# Fitting a minibinder to a DUF304 protein

The surface this binder covers spans strands, helices and loops, with hydrophobic side chains lying among lysines and arginines. It belongs to a DUF304 domain-containing protein from Katanobacteria, and the binder is a 76-residue miniprotein with two helices. All structures and binding effects here are computed, not measured in a laboratory.

Target sequence: MSNLLLKISGSRIRNKSIFAHQLFIYDDLMVFKKRGLIRKHEVSISYNHVSQIYLRRGLFYSDLEIINTGGIESIFIRYVLNKPAEMAKKVIDRKIHFAHQRQKGITTVADDRNEVMKLERSLQRLEELLSKGRISKREYNSMRTGLLKEHYD

Starting binder: DSVEPDFLDMYIEQFSALRSTLPKLLKRLERESSSSSSSSSSSSKEIKKIKSQIKEVREAKVDLAEQIVEDIKELQ

Predicted complex (target, then binder):
């Protein structure tokens, strides 16, 4: 797997289990590991198949639920420490958003808010130069096309 | 400006939250236990609640330590 972003585990003590349930959060997918003494159960989850992640916060522990589409079983991890759970939700929400936007043919939205503002500022500057006569309409169109290609590649 | 999650910062924040909570719970337990209105049903329930929360904090500290050790092994 190319890049592990975060690993979270359910409390062995609170769940009264021998082995912790684990969720490995990679940049391109997630892996849920559930094991007992005899069997290991591992489920790979594409962000494209996740519809929502739900976090129910308690005093020191949270419950994390990943609701999947397409007949894929929901993943539920009880008693995750609050800070790891909050971070996991943040990371997974971002990945779900990017995966759904890519499926619709839009490359990024949430990660590019600052980039969209930079693009808007650059386009505004080009329009200003055109209106002041500092560049021709042909030059404006060429530069505008170049900026849009660089941003939307 | 896009920042990857740092699992060490996450654990430091969790440790800090747990460290600051336990002394507060112990002080609350001491106040409830030394109350002259002792043996009331309401006071007994509050004491049990505080003891349960202290147990939960201690369990969370063990979970945190275990998860930190496990993650350090994976970095090697």
């Amino acid at each position: 797997m190319s890049n592990l972003l975060l690993k979270i585990s359910g409390s062995r003590i609170r769940n009264k289990s021998i082995f912790a349930h684990q969720l490995f959060i990679y940049d391109d997918l997630m892996v849920f590991k559930k094991r007992g003494l005899i069997r290991k159960h591992e489920v790979s989850i594409s962000y494209n198949h996740v519809s929502q992640i739900y976090l129910r916060r308690g005093l020191f522990y949270s419950d994390l639920e990943i609701i999947n589409t397409g007949g894929i079983e929901s993943i539920f991890i009880r008693y995750v420490l609050n800070k790891p759970a909050e971070m996991a939700k943040k990371v997974i929400d971002r990945k779900i958003h990017f995966a759904h936007q890519r499926q619709k043919g839009i490359t990024t939205v949430a990660d590019d808010r600052n980039e969209v503002m930079k693009l808007e500022r650059s386009l505004q500057r080009l329009e200003e130069l055109l209106s002041k006569g500092r560049i021709s309409k042909r030059e404006y169109n060429s530069m505008r096309t170049g900026l849009l290609k660089e941003h939307y590649d | 400006d896009s920042v990857e999650p740092d699992f060490l910062d996450m654990y430091i924040e969790q440790f800090s939250a747990l460290r600051s909570t336990l002394p507060k719970l112990l002080k609350r337990l001491e106040r409830e236990s030394s109350s002259s209105s002792s043996s009331s049903s309401s006071s007994s329930k509050e004491i049990k609640k505080i003891k349960s929360q202290i147990k939960e904090v201690r369990e969370a500290k063990v979970d945190l330590a275990e998860q930190i050790v496990e993650d350090i092994k994976e970095l090697q």

Every swap is made in the binder, and each step is compared with the running best, initially the starting design.

## Step 1: L18F

Leu18, in the binder's first helix, rests against Phe60 in a target loop. Does predicted binding rise after L18F?

Result: No, it stays about flat, and leucine remains. Phe18 meets the same target residue, so the larger ring seems to add nothing useful.

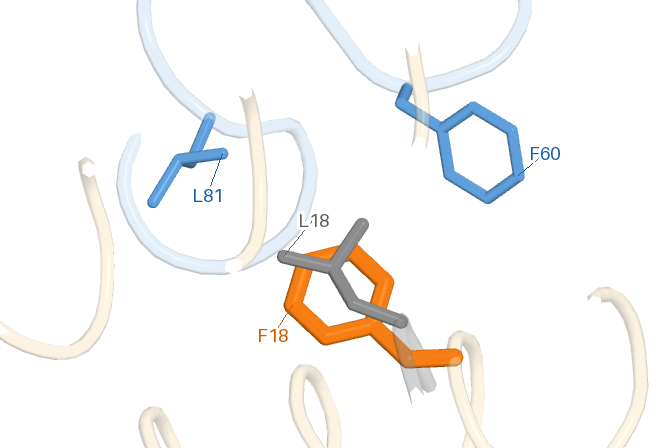
L18F beside target Phe60 and Leu81, with the old side chain gray, the new one orange and target residues blue. The close-ups each come from a single predicted structure, whose polar contacts are dashed; the discussion ignores those that don't recur across predictions.

## Step 2: E13D

Glu13, also in the first helix, lies against target Lys83. Would E13D be considered an affinity-maturing change in the model?

Result: No, predicted affinity erodes sharply, and the swap is dropped. The binder can no longer be placed reliably. Aspartate keeps the charge but has less reach and favors helices less, either of which may matter.

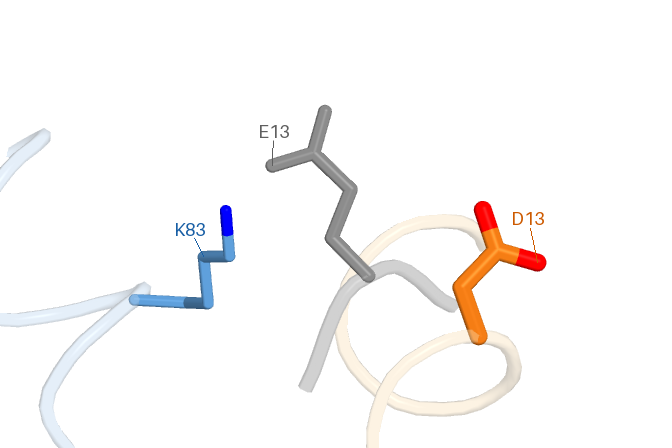
E13D near target Lys83.

## Step 3: L18I

Binder Leu18 still touches target Phe60. Can you tell whether L18I improves or worsens predicted binding?

Result: It improves it, giving a new running best. Ile18 keeps the contact while the binder shifts, bringing its Phe7 onto target Leu6 and its Ala17 onto target Phe60. Since phenylalanine made little difference here, shape probably counts for more than size.

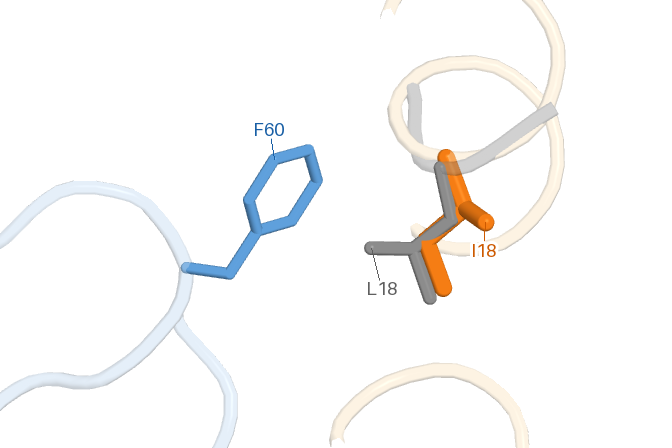
L18I beside target Phe60.

## Step 4: Y11F

Tyr11, in the first helix, only grazes target Pro84. Determine whether predicted binding rises after Y11F.

Result: No, it falls, so tyrosine stays. Phe11 lacks the hydroxyl but grazes the same proline, and the contacts do not explain the loss.

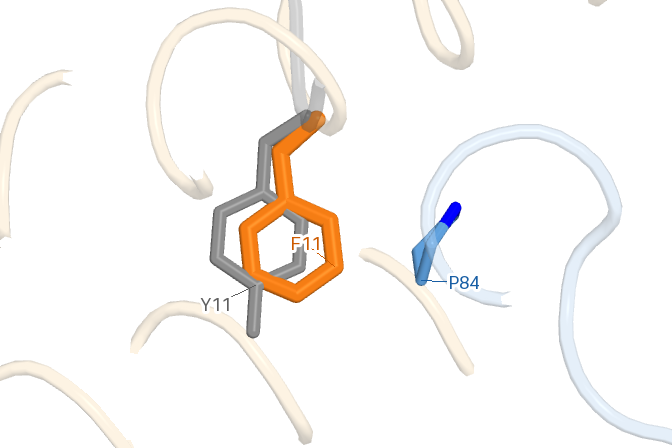
Y11F near target Pro84, with the old binder laid onto the new pose.

## Step 5: V3N, M10R, Q14L

Val3, in the binder's opening loop, brushes target Arg94. In the first helix, Met10 nestles against target Leu6, Lys83, Pro84 and Met87, while Gln14 touches target Leu81 and Lys83 and hydrogen-bonds to the backbone of Asn82 and Lys83. Would these swaps be expected to mature affinity?

Result: No, predicted affinity erodes severely, and the set is discarded. No dependable pose emerges. Arginine brings charge to a largely hydrophobic patch, and leucine cannot make glutamine's hydrogen bonds, but the blame cannot be assigned to one swap.

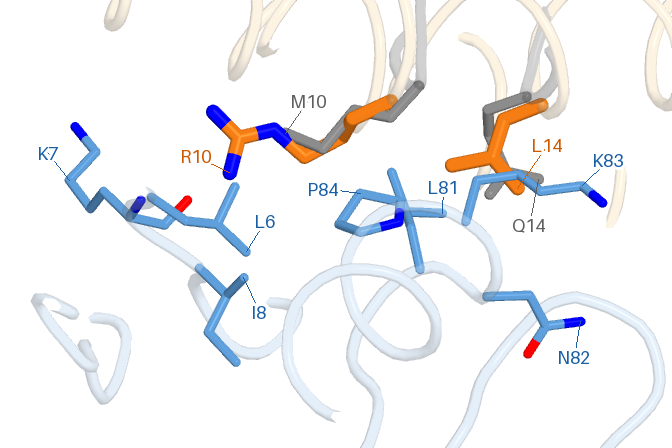
M10R and Q14L near target Leu6, Leu81, Asn82, Lys83 and Pro84, with the variant laid onto the earlier pose.

## Step 6: E4D, L64V, E74Q

The binder's loop residue Glu4 skims target Leu5. In the second helix, Leu64 touches target Leu81, and Glu74 forms a salt bridge with target Lys7. Do these swaps improve or worsen predicted binding?

Result: They worsen it greatly and are dropped. Val64 still reaches target Leu81, but Asp4 and Gln74 hold no lasting contact. The binder shifts, and its Asp71 also loses a bridge to target Lys7. Weaker charge pairing is a plausible cause, though not an isolated one.

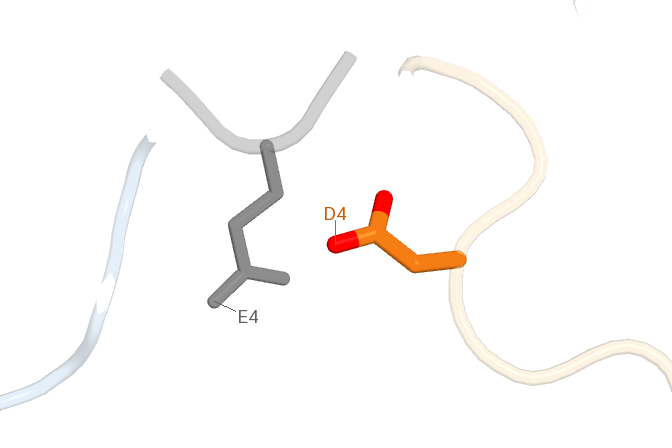
E4D, with the old binder laid onto the new pose and no target residue close enough to draw.

## Step 7: E56Y, E66K

In the second helix, Glu56 touches target Arg14, Leu59 and Tyr61 and hydrogen-bonds to the backbone of Phe60. Binder Glu66 pairs with target Arg12. Determine whether computed binding rises after both swaps.

Result: No, it falls steeply, and neither is kept. The binder's position becomes uncertain. Lys66 could repel target Arg12, and Tyr56 could crowd the neighboring target loop.

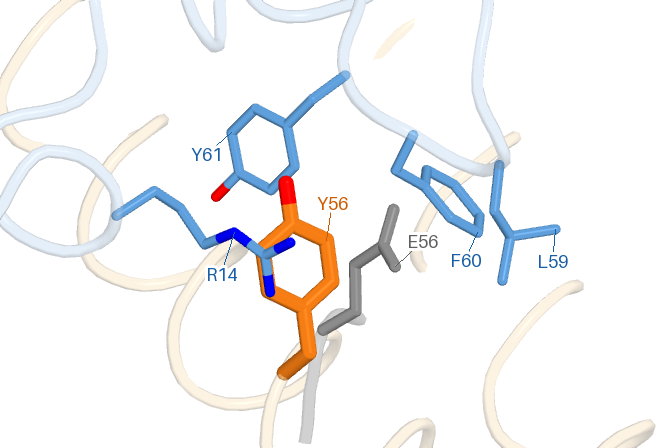
E56Y near target Arg14, Leu59, Phe60 and Tyr61, with the variant laid onto the earlier pose.

## Step 8: E56Y

Binder Glu56 again starts between target Arg14 and the loop carrying Phe60. Would E56Y alone count as affinity-maturing in the model?

Result: No, predicted affinity erodes heavily, so glutamate stays. Tyr56 touches target Arg14, Leu59, Phe60 and Tyr61, but the backbone hydrogen bond disappears. Binder Ala17 and Gln53 also leave the loop, suggesting that the bulky ring displaces the binder. This swap is damaging even without E66K.

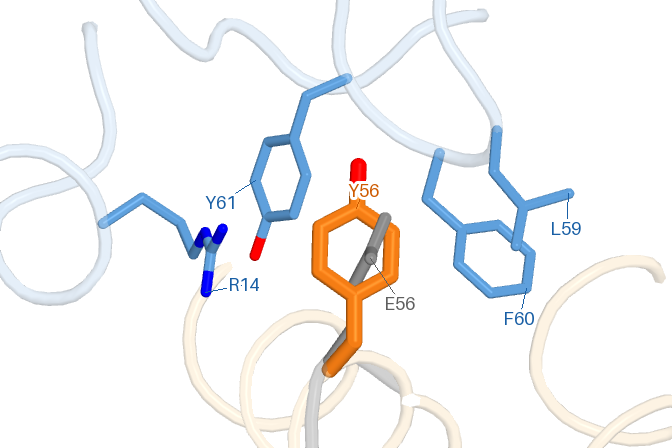
E56Y against target Arg14, Leu59, Phe60 and Tyr61, with the old binder laid onto the new pose.

## Step 9: P5V, E59D

Pro5, in the opening loop, contacts target Met87 and Val91. Glu59, in the second helix, touches target Ile13 and salt-bridges to Arg14, while its backbone hydrogen-bonds to Tyr61. Can you tell whether the pair improves or worsens predicted binding?

Result: It improves it, and both swaps join the running best. Val5 now touches target Leu5 and Met87. Asp59 keeps the old interactions and also lies against target Arg14. The pose shifts, with binder Asp1 and Val3 gaining contacts. A more flexible loop or a snugger acid could be responsible.

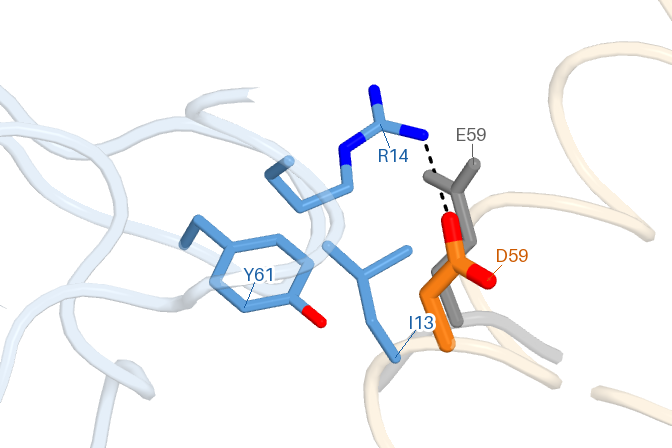
E59D beside target Ile13, Arg14 and Tyr61.

## Step 10: D1R, E56K, V57A

Binder Asp1 touches target Phe98 and makes a backbone hydrogen bond with Lys95. Binder Glu56 still lies between target Arg14 and the Phe60 loop, and Val57 rests on that phenylalanine. Does predicted binding rise after these swaps?

Result: No, it stays roughly level, and none is adopted. Arg1 disengages, Lys56 sits by the like-charged target Arg14, and Ala57 still touches target Phe60. New contacts may compensate, including binder Glu70 with target Gln22 and Asp71 with target Lys7. In this combination, position 56 need not be acidic.

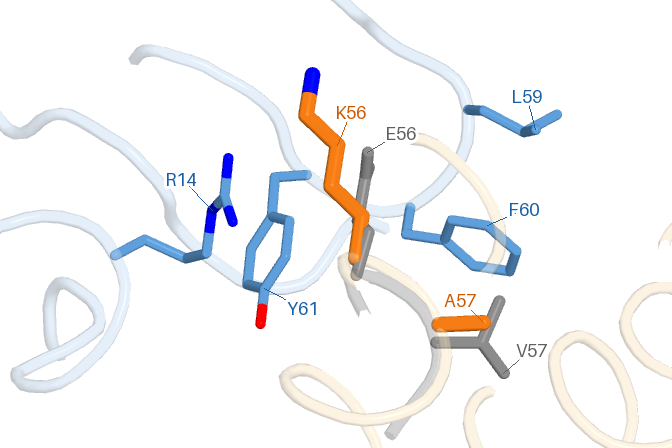
E56K and V57A near target Arg14, Leu59, Phe60 and Tyr61.

## Step 11: D1S, L26K

Binder Asp1 meets target Lys95 and Phe98, while Leu26, in the first helix, has no regular partner on the target. Would these swaps be expected to mature affinity?

Result: No, predicted affinity stays about flat, and both are set aside. Neither new residue holds onto the target, which suggests that the contacts at the binder's tip are dispensable.

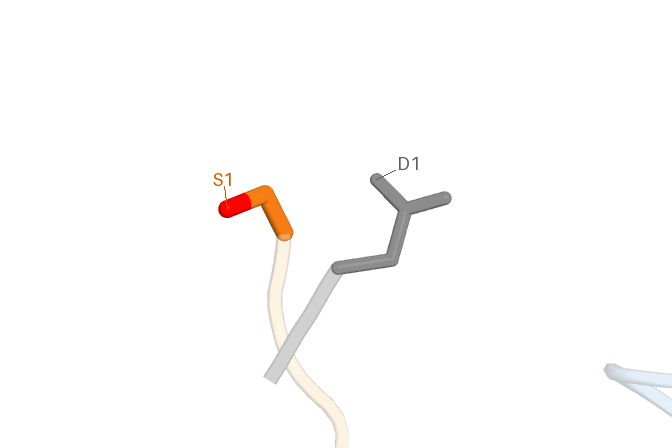
D1S, with the old binder laid onto the new pose and no target residue within drawing range.

## Step 12: T21N

Thr21, in the first helix, leans on target Phe60. Does T21N improve or worsen computed binding?

Result: Neither; it looks neutral, and threonine stays. Asn21 touches the same ring, so this spot appears to accept either small polar side chain.

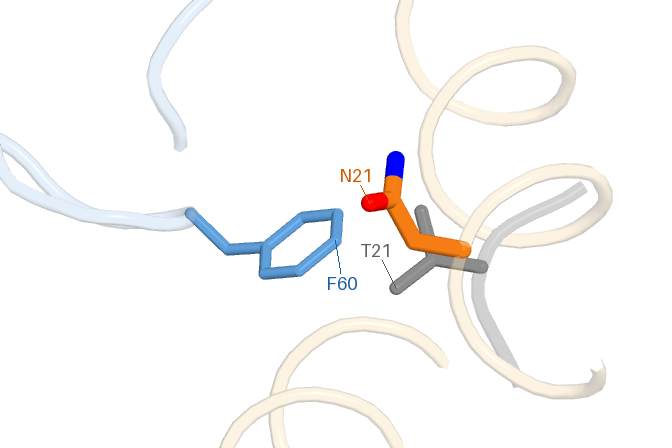
T21N beside target Phe60.

## Step 13: L75Q

Leu75, at the end of the second helix, makes no persistent target contact. Determine whether predicted binding rises after L75Q.

Result: No, it barely moves, and leucine is retained. Gln75 also stays clear of the target, probably explaining why its polarity matters little.

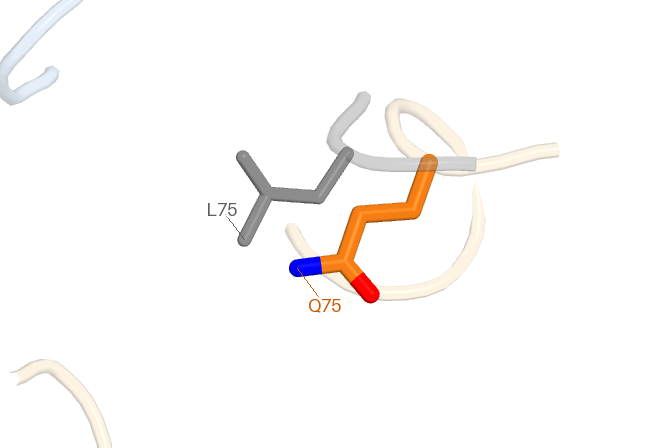
L75Q, with no target residue near enough to show.

## Step 14: A60Y

Ala60, in the second helix, sits against target Phe60 and Tyr61, its backbone hydrogen-bonded to the latter. Would A60Y be considered affinity-maturing in the model?

Result: No, predicted affinity drops a long way, so alanine stays. Tyr60 keeps those contacts and reaches target Leu81, but the binder moves. Its Met10 leaves target Leu6, and its Gln14 loses target Leu81 and the hydrogen bond to Asn82. The ring seems to wedge the first helix away.

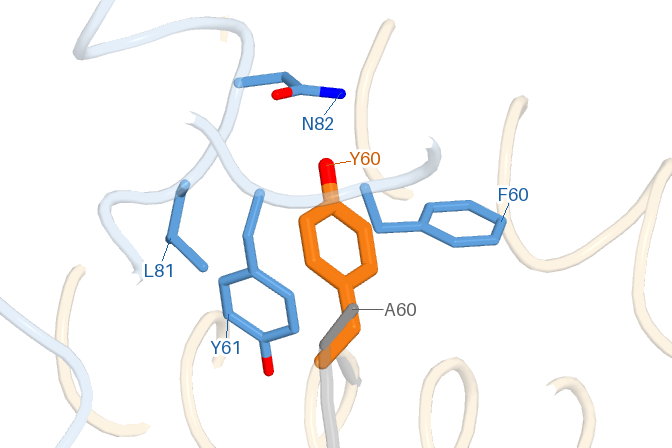
A60Y among target Phe60, Tyr61, Leu81 and Asn82, with the old binder laid onto the new pose.

## Step 15: V3D, L25V, V57G

Binder Val3 now touches target Val91 and Lys95. Leu25, in the first helix, has no stable target contact, and binder Val57 rests on target Phe60. Can you tell whether these swaps improve or worsen predicted binding?

Result: They improve it, and all enter the running best. Asp3 touches target Leu5 and forms salt bridges with Arg94 and Lys95. Val25 and Gly57 only graze target Leu59 and Phe60, respectively, while binder Thr21 and Leu22 gain contacts on that loop. Charge pairing and extra room may both help, but no swap earns the credit alone.

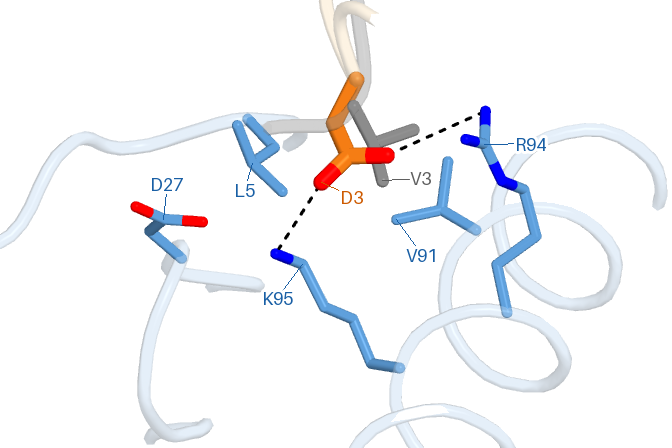
V3D near target Leu5, Val91, Arg94 and Lys95.

## Step 16: E4R, T21N

Binder Glu4 has no firm target contact, while Thr21 now touches target Leu59 and Phe60. Does predicted binding rise after this pair?

Result: No, it holds about steady, and neither is carried forward. Asn21 preserves both contacts and Arg4 merely brushes target Leu4 and Leu5, so both positions look tolerant.

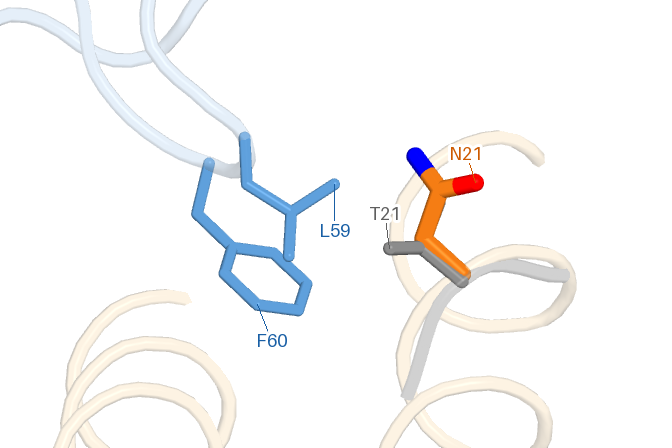
T21N beside target Leu59 and Phe60.

## Step 17: Q14K

Binder Gln14 lies against target Leu81 and Lys83, hydrogen-bonding to the backbone of Asn82 and Lys83. Would Q14K be expected to mature affinity?

Result: No, predicted affinity erodes badly, and glutamine stays. The binder repositions, leaving Lys14 on target Leu59 and Phe60, near the like-charged Arg57. Binder Asp3 loses its bridge to target Arg94. Glutamine's amide can both donate and accept hydrogen bonds, and it probably holds the first helix in register.

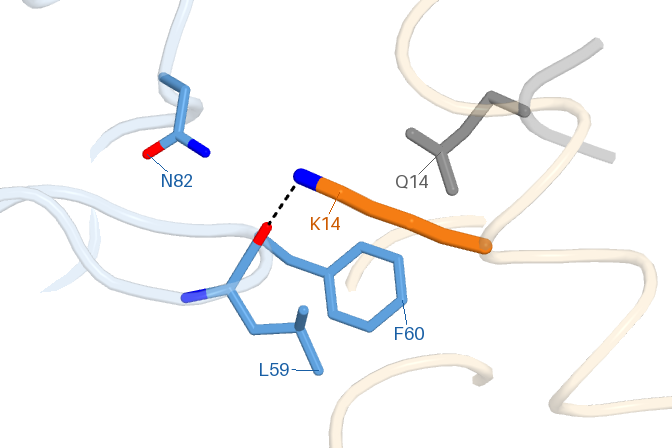
Q14K with target Leu59, Phe60 and Asn82, the old binder laid onto the new pose.

## Step 18: S2N, E4R, L75Q

Binder Ser2 skims target Arg94, while Glu4 and Leu75 lack consistent target contacts. Do these swaps improve or worsen predicted binding?

Result: Neither; they look neutral and are not kept. Arg4 just reaches target Leu5, while Asn2 and Gln75 stay free. These positions are probably too peripheral to matter much.

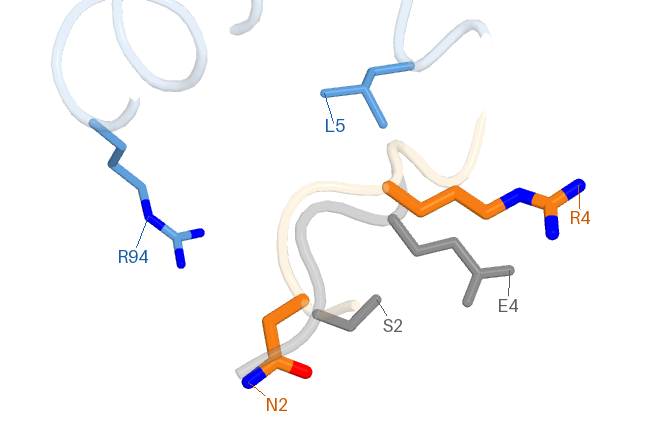
E4R and S2N near target Leu5 and Arg94.

## What this target wants

The best design comes from step 15 and carries V3D, P5V, L18I, L25V, V57G and E59D. It is predicted to bind far better than the start, with a confidently modelled interface.

Final binder: DSDEVDFLDMYIEQFSAIRSTLPKVLKRLERESSSSSSSSSSSSKEIKKIKSQIKEGRDAKVDLAEQIVEDIKELQ

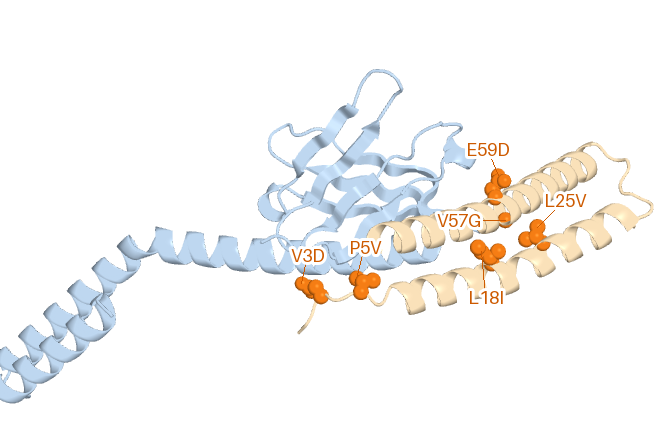
The final complex, with the target pale blue, the binder pale orange and side chains that differ from the start as orange spheres.

Along the first helix, the predictions favor glutamate at 13 beside target Lys83, glutamine at 14 for the backbone of target Asn82 and Lys83, and isoleucine at 18 against target Phe60. Tyrosine is preferred to phenylalanine at 11. Binder Val5, Phe7 and Met10 cover the hydrophobic patch around target Leu6 and Met87, though their separate contributions are untested.

The favored design also meets the target's positive charges with acids: Asp3 for target Arg94 and Lys95, Asp59 for target Arg14, Glu66 for target Arg12, and Glu70, Asp71 and Glu74 for target Lys7. This support comes from contacts and combined swaps. Near the target's Phe60 loop, it keeps binder positions 57 and 60 small.

Binder positions 1, 2, 4, 21, 26 and 75 appear forgiving. The predictions argue against shortening Glu13, putting lysine at 14, or placing tyrosine at 56 or 60, where added contacts come at the expense of the wider fit.